The target was a Bet v I/Major latex protein domain-containing protein from the 50 kb inversion clade.

Target sequence: MALTGKLSVEVTLQTPAAKYFNIFITQFHKFQNICERIHEAKMHEGDNWHVPHSVKNWTLIVDGKPIKLKEKIEAIDKENKSVTYNFFDGDISKNYKVFKVFLQVFEKSDGGASIKFTIEYEKISENVEAPYGFLEFFEKSAKDIDSHLLKA

Starting minibinder sequence: MIRISDNEVELVDPDNGYSIRVKISDDDNVAIIDMILDDGTEVRVTVEGDNLKPVFEADEDSAFAIVRDEDGEILYAMQLPAAVFAMVQ

Predicted complex (target, then binder):
């Protein structure tokens, strides 16, 4: 039984790809005011939300339950509209040794856009469930962000 | 409409514009869940596992699209809109 695994969710968007991606690299600190599933976000280490060395604390709603975790950016690729995050500590470390989240925003051939979140994880033991609840969390949050940007 | 086979379950509600299809890969180790929501949003979920089985299930007042592994553990579940509950009964 493999302890490592990969899950993904991809969601179509009405916001153009460049505008959608930009909110992740310029306004990440505002997501607690935009997303129903994000109850709290605050800086733990550093003073810039959009650089790899800063560490953030999050309270998220996953499977209907509040969970707490730390996050830091591992990589930003503006050309490909992708970000790699490392989730760790808190409720993450109770179940996972590795929890990486890749997001990428795509321009679609019909002029639309989509965002794909990929979770790459390693469980601490075989008794741990894969992080299926995060798929709904990312889907709902992606739609909340899209709705927010469309109001502007 | 509901269609069910060994490696695919599909539900289409044309009245509300909702659809969901769960398809299992030929080697039973990848499930792809494609949805069209009633607001037109398209969602695709990909789940990896072993000996995956797709099923629609219902309890007293809710219906679900579910992917289970070889041990019967639920890997992914989506509650279906109330409008389609009767279709799963």
């Amino acid at each position: 039984m493999a302890l490592t695994g990969k899950l993904s969710v991809e969601v179509t968007l009405q916001t153009p790809a460049a505008k959608y991606f930009n909110i992740f690299i310029t306004q990440f600190h505002k997501f607690q005011n935009i997303c129903e599933r994000i109850h709290e976000a605050k800086m733990h280490e550093g003073d810039n939300w959009h650089v790899p060395h800063s560490v953030k604390n999050w309270t998220l709603i996953v499977d209907g339950k509040p969970i707490k975790l730390k996050e830091k950016i591992e990589a930003i690729d503006k050309e490909n509209k992708s970000v790699t995050y490392n989730f760790f500590d808190g409720d993450i470390s109770k179940n996972y040794k590795v929890f990486k989240v890749f997001l990428q925003v795509f321009e679609k051939s019909d002029g639309g856009a989509s965002i794909k979140f990929t979770i790459e994880y390693e469980k601490i033991s075989e008794n741990v469930e894969a992080p299926y609840g995060f798929l709904e969390f990312f889907e709902k949050s992606a739609k909340d962000i899209d709705s927010h940007l469309l109001k502007a | 409409m509901i269609r069910i086979s060994d490696n695919e379950v599909e539900l289409v509600d044309p009245d509300n514009g909702y659809s969901i299809r769960v398809k299992i890969s030929d080697d039973d180790n990848v499930a792809i869940i494609d949805m069209i929501l009633d607001d037109g949003t398209e969602v695709r979920v990909t789940v990896e596992g072993d000996n995956l089985k797709p099923v629609f299930e219902a309890d007293e007042d809710s219906a679900f699209a579910i992917v289970r592994d070889e041990d019967g553990e639920i890997l992914y579940a989506m509650q279906l809109p109330a409008a389609v509950f009767a279709m799963v009964q």

All structures and outcomes here were predicted by computer, and none was measured in an experiment.

## Round 1: R44D

R44D left predicted binding about the same, so the starting design remained the parent. The binder's Arg44, in strand 5, made a backbone-to-backbone hydrogen bond with the target's Glu10. Aspartate kept this bond, which needs no particular side chain, although it brought two negative charges close together. Contacts gained elsewhere, with the target's Lys6, Tyr132 and Leu135, gave no net benefit.

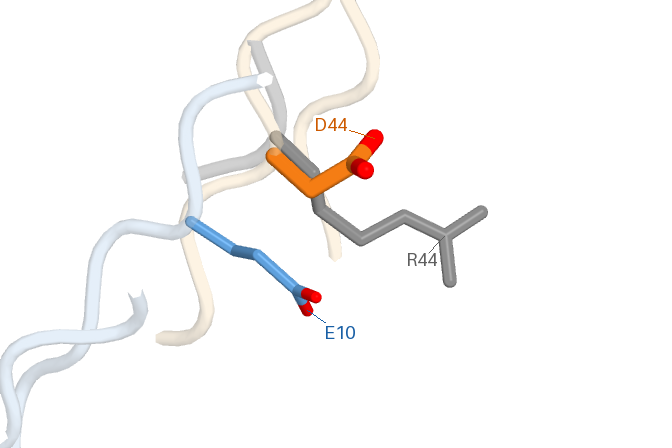
R44D beside the target's Glu10, with the old side chain in gray, the new one in orange and the target residue in blue. Dashes in these pictures mark polar contacts in a single prediction; the description keeps to bonds found in a majority of the models.

## Round 2: R44K

The predicted effect of R44K was neutral, and it was not kept. Lysine preserved both the positive charge and the backbone bond to the target's Glu10. With either charge tolerated, the main chain appeared to supply the useful contact here.

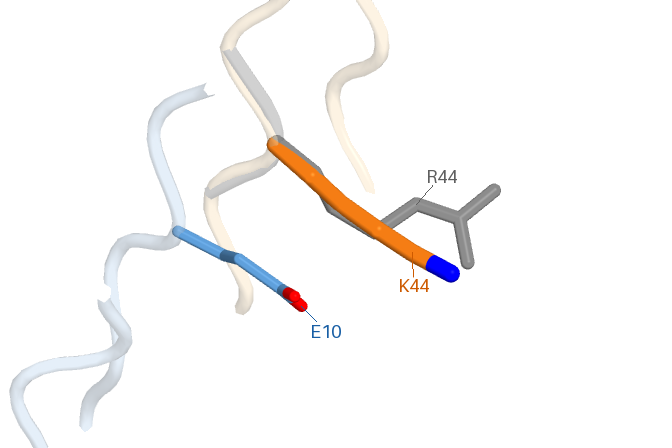
R44K shown with the target's Glu10.

## Round 3: E48R

E48R was predicted to weaken binding greatly and was dropped. The binder's Glu48, further along strand 5, only grazed the target's Lys6 and Leu7, yet with arginine the binder could not be placed reliably on the target. Repulsion between arginine and Lys6 was a plausible cause.

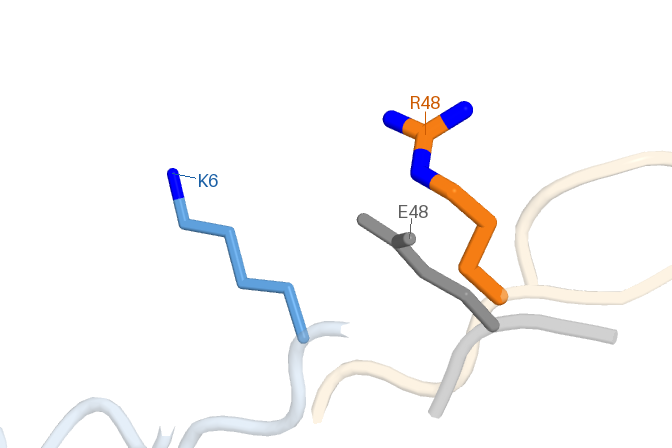
E48R shown with the target's Lys6.

## Round 4: V43R

V43R was far inferior by the score, leaving the parent unchanged. The binder's Val43 rested against the target's Val11, in a strand, and Glu139, in a helix, whereas the variant had no dependable binding position. Arginine could in principle pair with glutamate, but it was probably too long and polar for this space.

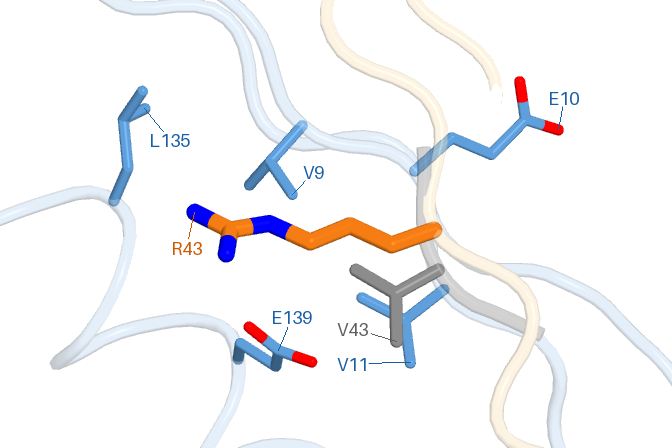
V43R among the target's Val9, Glu10, Val11, Leu135 and Glu139.

## Round 5: E42P

E42P was expected to enhance affinity greatly, and the variant became the parent. Proline retained the hydrogen bonds and packing that Glu42 had made with the target's Thr12. The gains lay further along strand 5: the binder's Val45 met the target's Leu135, and its Glu48 formed a backbone bond and a salt bridge with the target's Lys6. Proline restricts the backbone and may have steadied the strand, although the local contacts did not explain the gain.

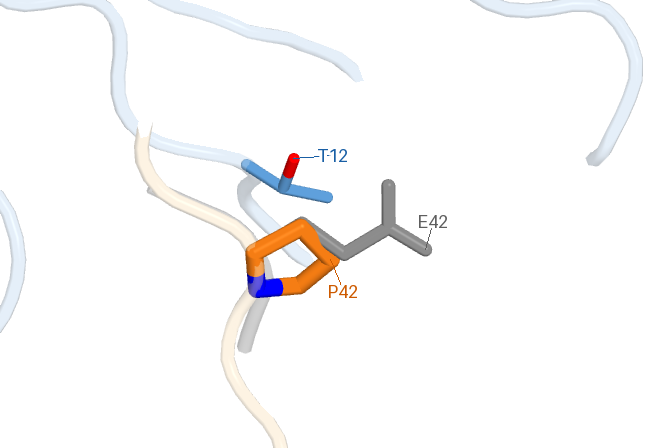
E42P next to the target's Thr12.

## Round 6: E73M

E73M made no appreciable difference to predicted affinity and was set aside. In the new parent, the binder's loop residue Glu73 formed a salt bridge with the target's Lys123. Methionine only brushed the target's Lys123 and Glu126, suggesting that the bridge was dispensable.

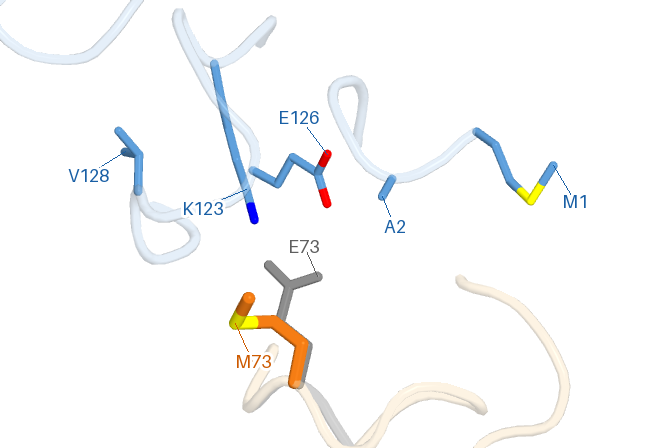
E73M with the target's Met1, Ala2, Lys123, Glu126 and Val128.

## Round 7: L75P

The predicted effect of L75P was strongly negative, so leucine stayed. The binder's Leu75, in strand 8, lay in light contact with the target's Leu7, Ala130 and Tyr132. Proline packed against Tyr132, but the binder's Ile74 lost its own contact there, and its Glu73 traded the Lys123 salt bridge for a place near the target's like-charged Glu129. In strand 5, Val45 lost the target's Leu135 while Val43 gained its Val11. Proline lacks a backbone amide hydrogen and may have distorted strand 8 and the adjoining loop.

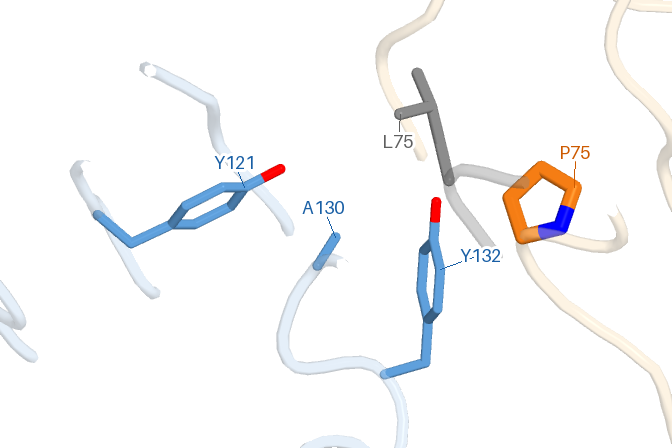
L75P near the target's Tyr121, Ala130 and Tyr132.

## Round 8: V43N

V43N was expected to reduce affinity sharply and was discarded. The parent's Val43 sat against the target's Glu139, while asparagine yielded no trustworthy arrangement of the complex. Since asparagine is close to valine in size, its polarity or weaker preference for strands was a likelier cause than bulk.

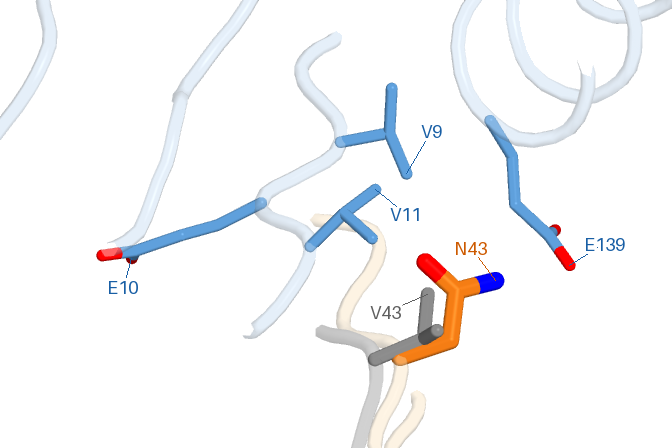
V43N laid onto the parent's pose, with the target's Val9, Glu10, Val11 and Glu139.

## Round 9: R44H

R44H was expected to hurt considerably, and arginine was retained. The parent's Arg44 made its backbone bond to the target's Glu10, but with histidine the binder's placement became uncertain. The contacts did not explain this, given that aspartate and lysine had been tolerated in the starting design.

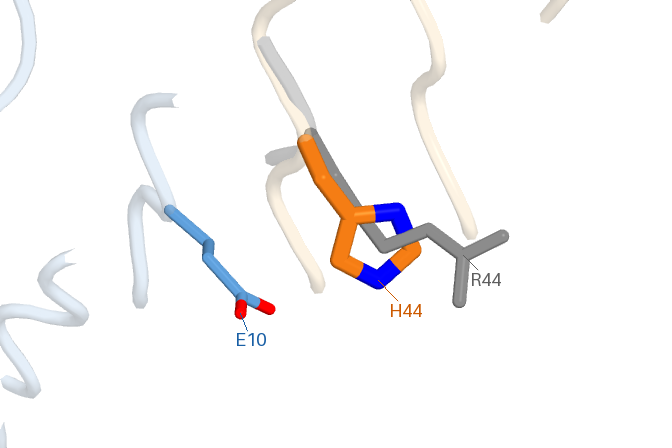
R44H laid onto the parent's pose, with the target's Glu10.

## Round 10: L75E

By the score, L75E was far inferior to the parent, which was kept. Leucine's glancing contacts with the target's Leu7, Ala130 and Tyr132 gave way to a complex too uncertain to interpret. A charge was probably costly beside these largely nonpolar residues. Taken with L75P, this suggested that Leu75 mattered more than its light contacts implied, perhaps by supporting the binder's fold.

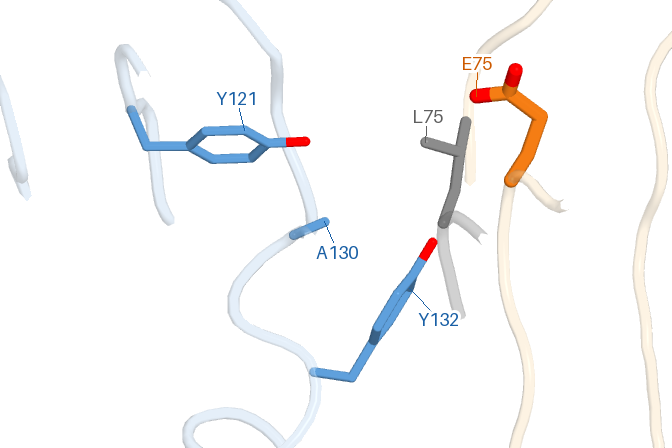
L75E near the target's Tyr121, Ala130 and Tyr132.

## Round 11: V43L

V43L was predicted to weaken binding severely and was not carried forward. Valine had packed against the target's Glu139, and even this conservative mutation left the binder without a convincing position. Leucine is also hydrophobic, but it is longer and branches further from the backbone. Alongside arginine and asparagine, it pointed to a need for valine's compact, nonpolar, beta-branched shape.

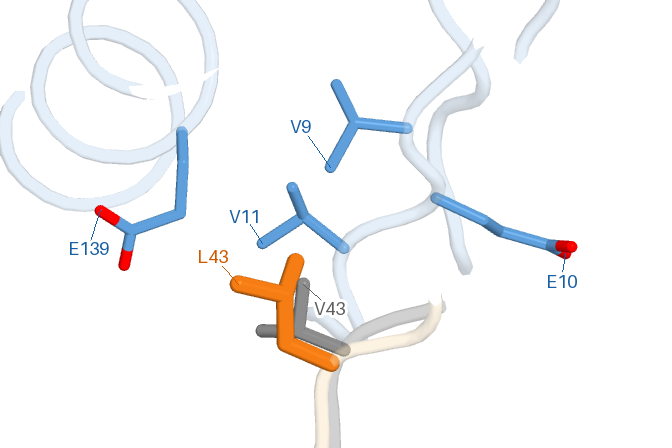
V43L among the target's Val9, Glu10, Val11 and Glu139.

## Round 12: A77R

A77R had a positive predicted effect and joined E42P in the parent. Both alanine and arginine at this strand 8 position lay against the target's Tyr132, while the binder's Val45 lost its contact with the target's Leu135. Arginine may have covered more of the aromatic ring or suited the acidic helix around it, but the contacts alone did not establish why it was favored.

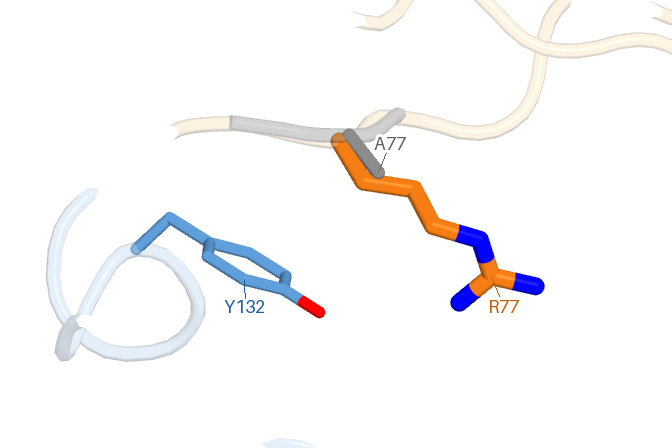
A77R beside the target's Tyr132.

## Round 13: M78R

M78R was predicted to strengthen binding and was added to the parent. The binder's Met78 had made no lasting contact with the target, whereas arginine formed a salt bridge with the target's Glu139. A long, positive side chain apparently gave strand 8 a further hold on the helix.

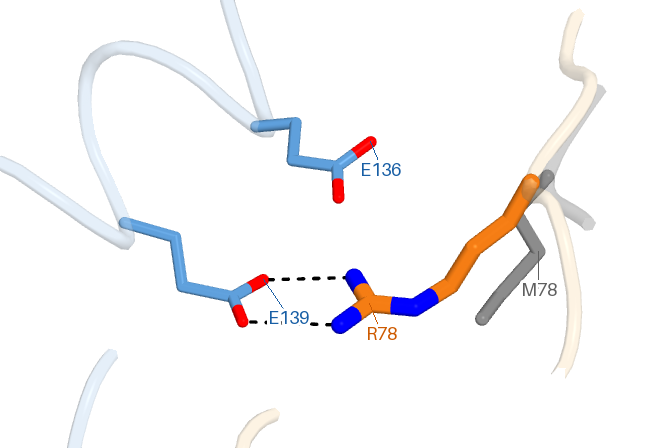
M78R with the target's Glu136 and Glu139.

## Round 14: R44E

R44E was expected neither to help nor to hurt, and the parent stood. Like aspartate earlier, glutamate maintained the backbone bond to the target's Glu10 while placing a like charge nearby. Charge again seemed to matter little here.

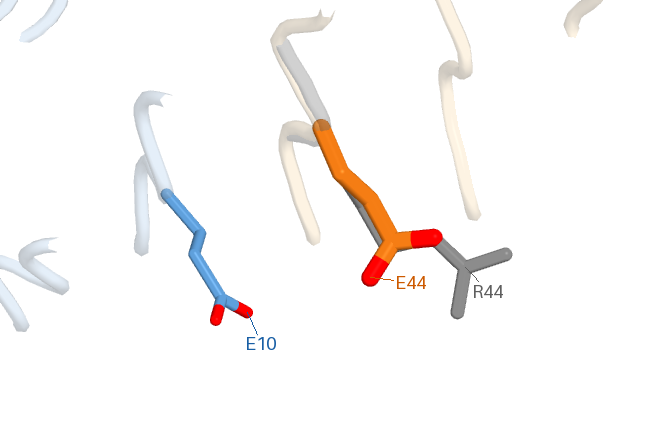
R44E shown with the target's Glu10.

## Round 15: P42E

The reversion P42E was about level with the parent by the score, so proline stayed. Both residues made the same hydrogen bonds and packing contact with the target's Thr12. Proline's large earlier advantage therefore seemed to depend on the surrounding sequence; perhaps the binder's Arg77 and Arg78 now held the complex well enough without it.

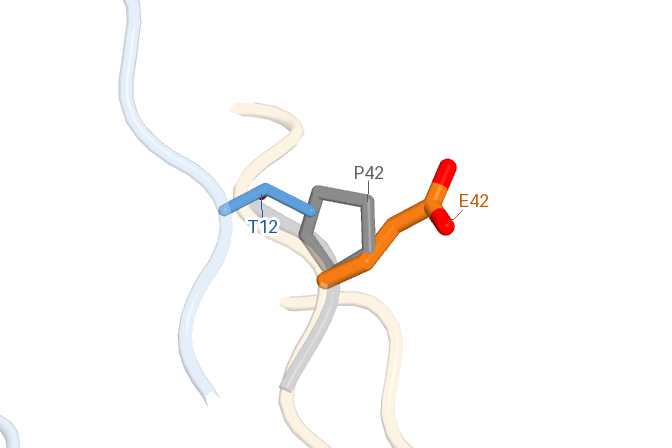
P42E next to the target's Thr12.

## Round 16: R78F

R78F was expected to reduce affinity greatly and was rejected. Phenylalanine gave up the salt bridge to the target's Glu139 and found no stable contact in its place. Both methionine and phenylalanine were thus inferior to arginine, supporting the inference that this position benefited from charge pairing.

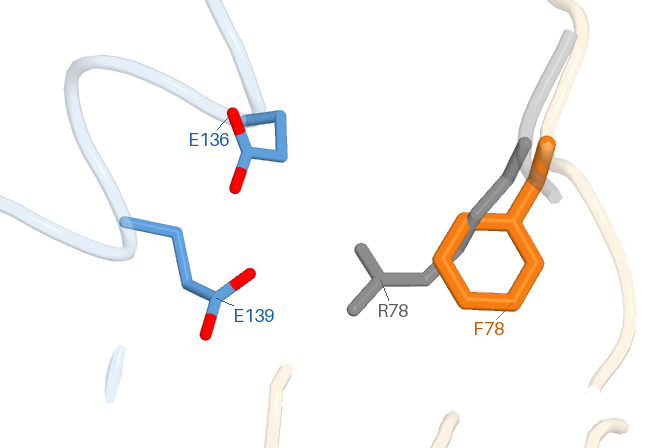
R78F with the target's Glu136 and Glu139.

## The final design

The best design carried E42P/A77R/M78R. It was far superior to the start by the score, and its interface was predicted with confidence.

Final sequence: MIRISDNEVELVDPDNGYSIRVKISDDDNVAIIDMILDDGTPVRVTVEGDNLKPVFEADEDSAFAIVRDEDGEILYRRQLPAAVFAMVQ

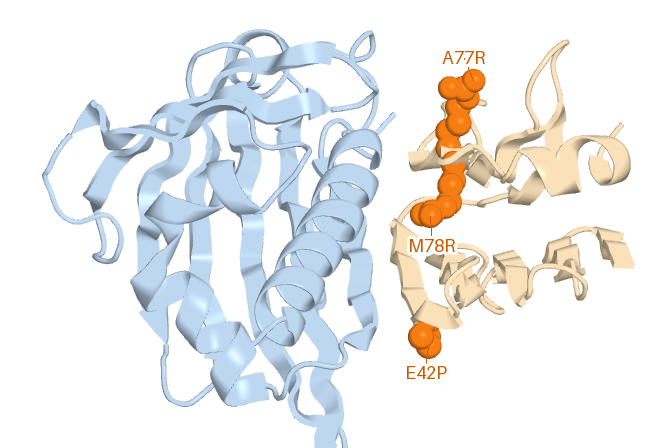
The final complex, with the target in pale blue, the binder in pale orange and the side chains changed by E42P/A77R/M78R as orange spheres.

## What the predictions favored

The predictions favored a binder whose strand 5 paired with a target strand, joining the backbones of binder positions 42, 44, 46 and 48 to the target's Thr12, Glu10, Ser8 and Lys6. Between them, the binder's Val43, Val45 and Val47 supplied compact nonpolar packing, while its Asp39 paired with the target's Lys143. On the target's helix, Tyr132 was covered by the binder's Ile74, Tyr76 and Arg77, and Glu139 was best served by arginine at binder position 78.

Binder position 44 accepted either charge, position 73 did not need its salt bridge, and position 42 took proline or glutamate once both new arginines were present. The changes to avoid, by these predictions, were larger or polar side chains at 43, histidine at 44, arginine at 48, proline or glutamate at 75, and hydrophobic replacements for Arg78.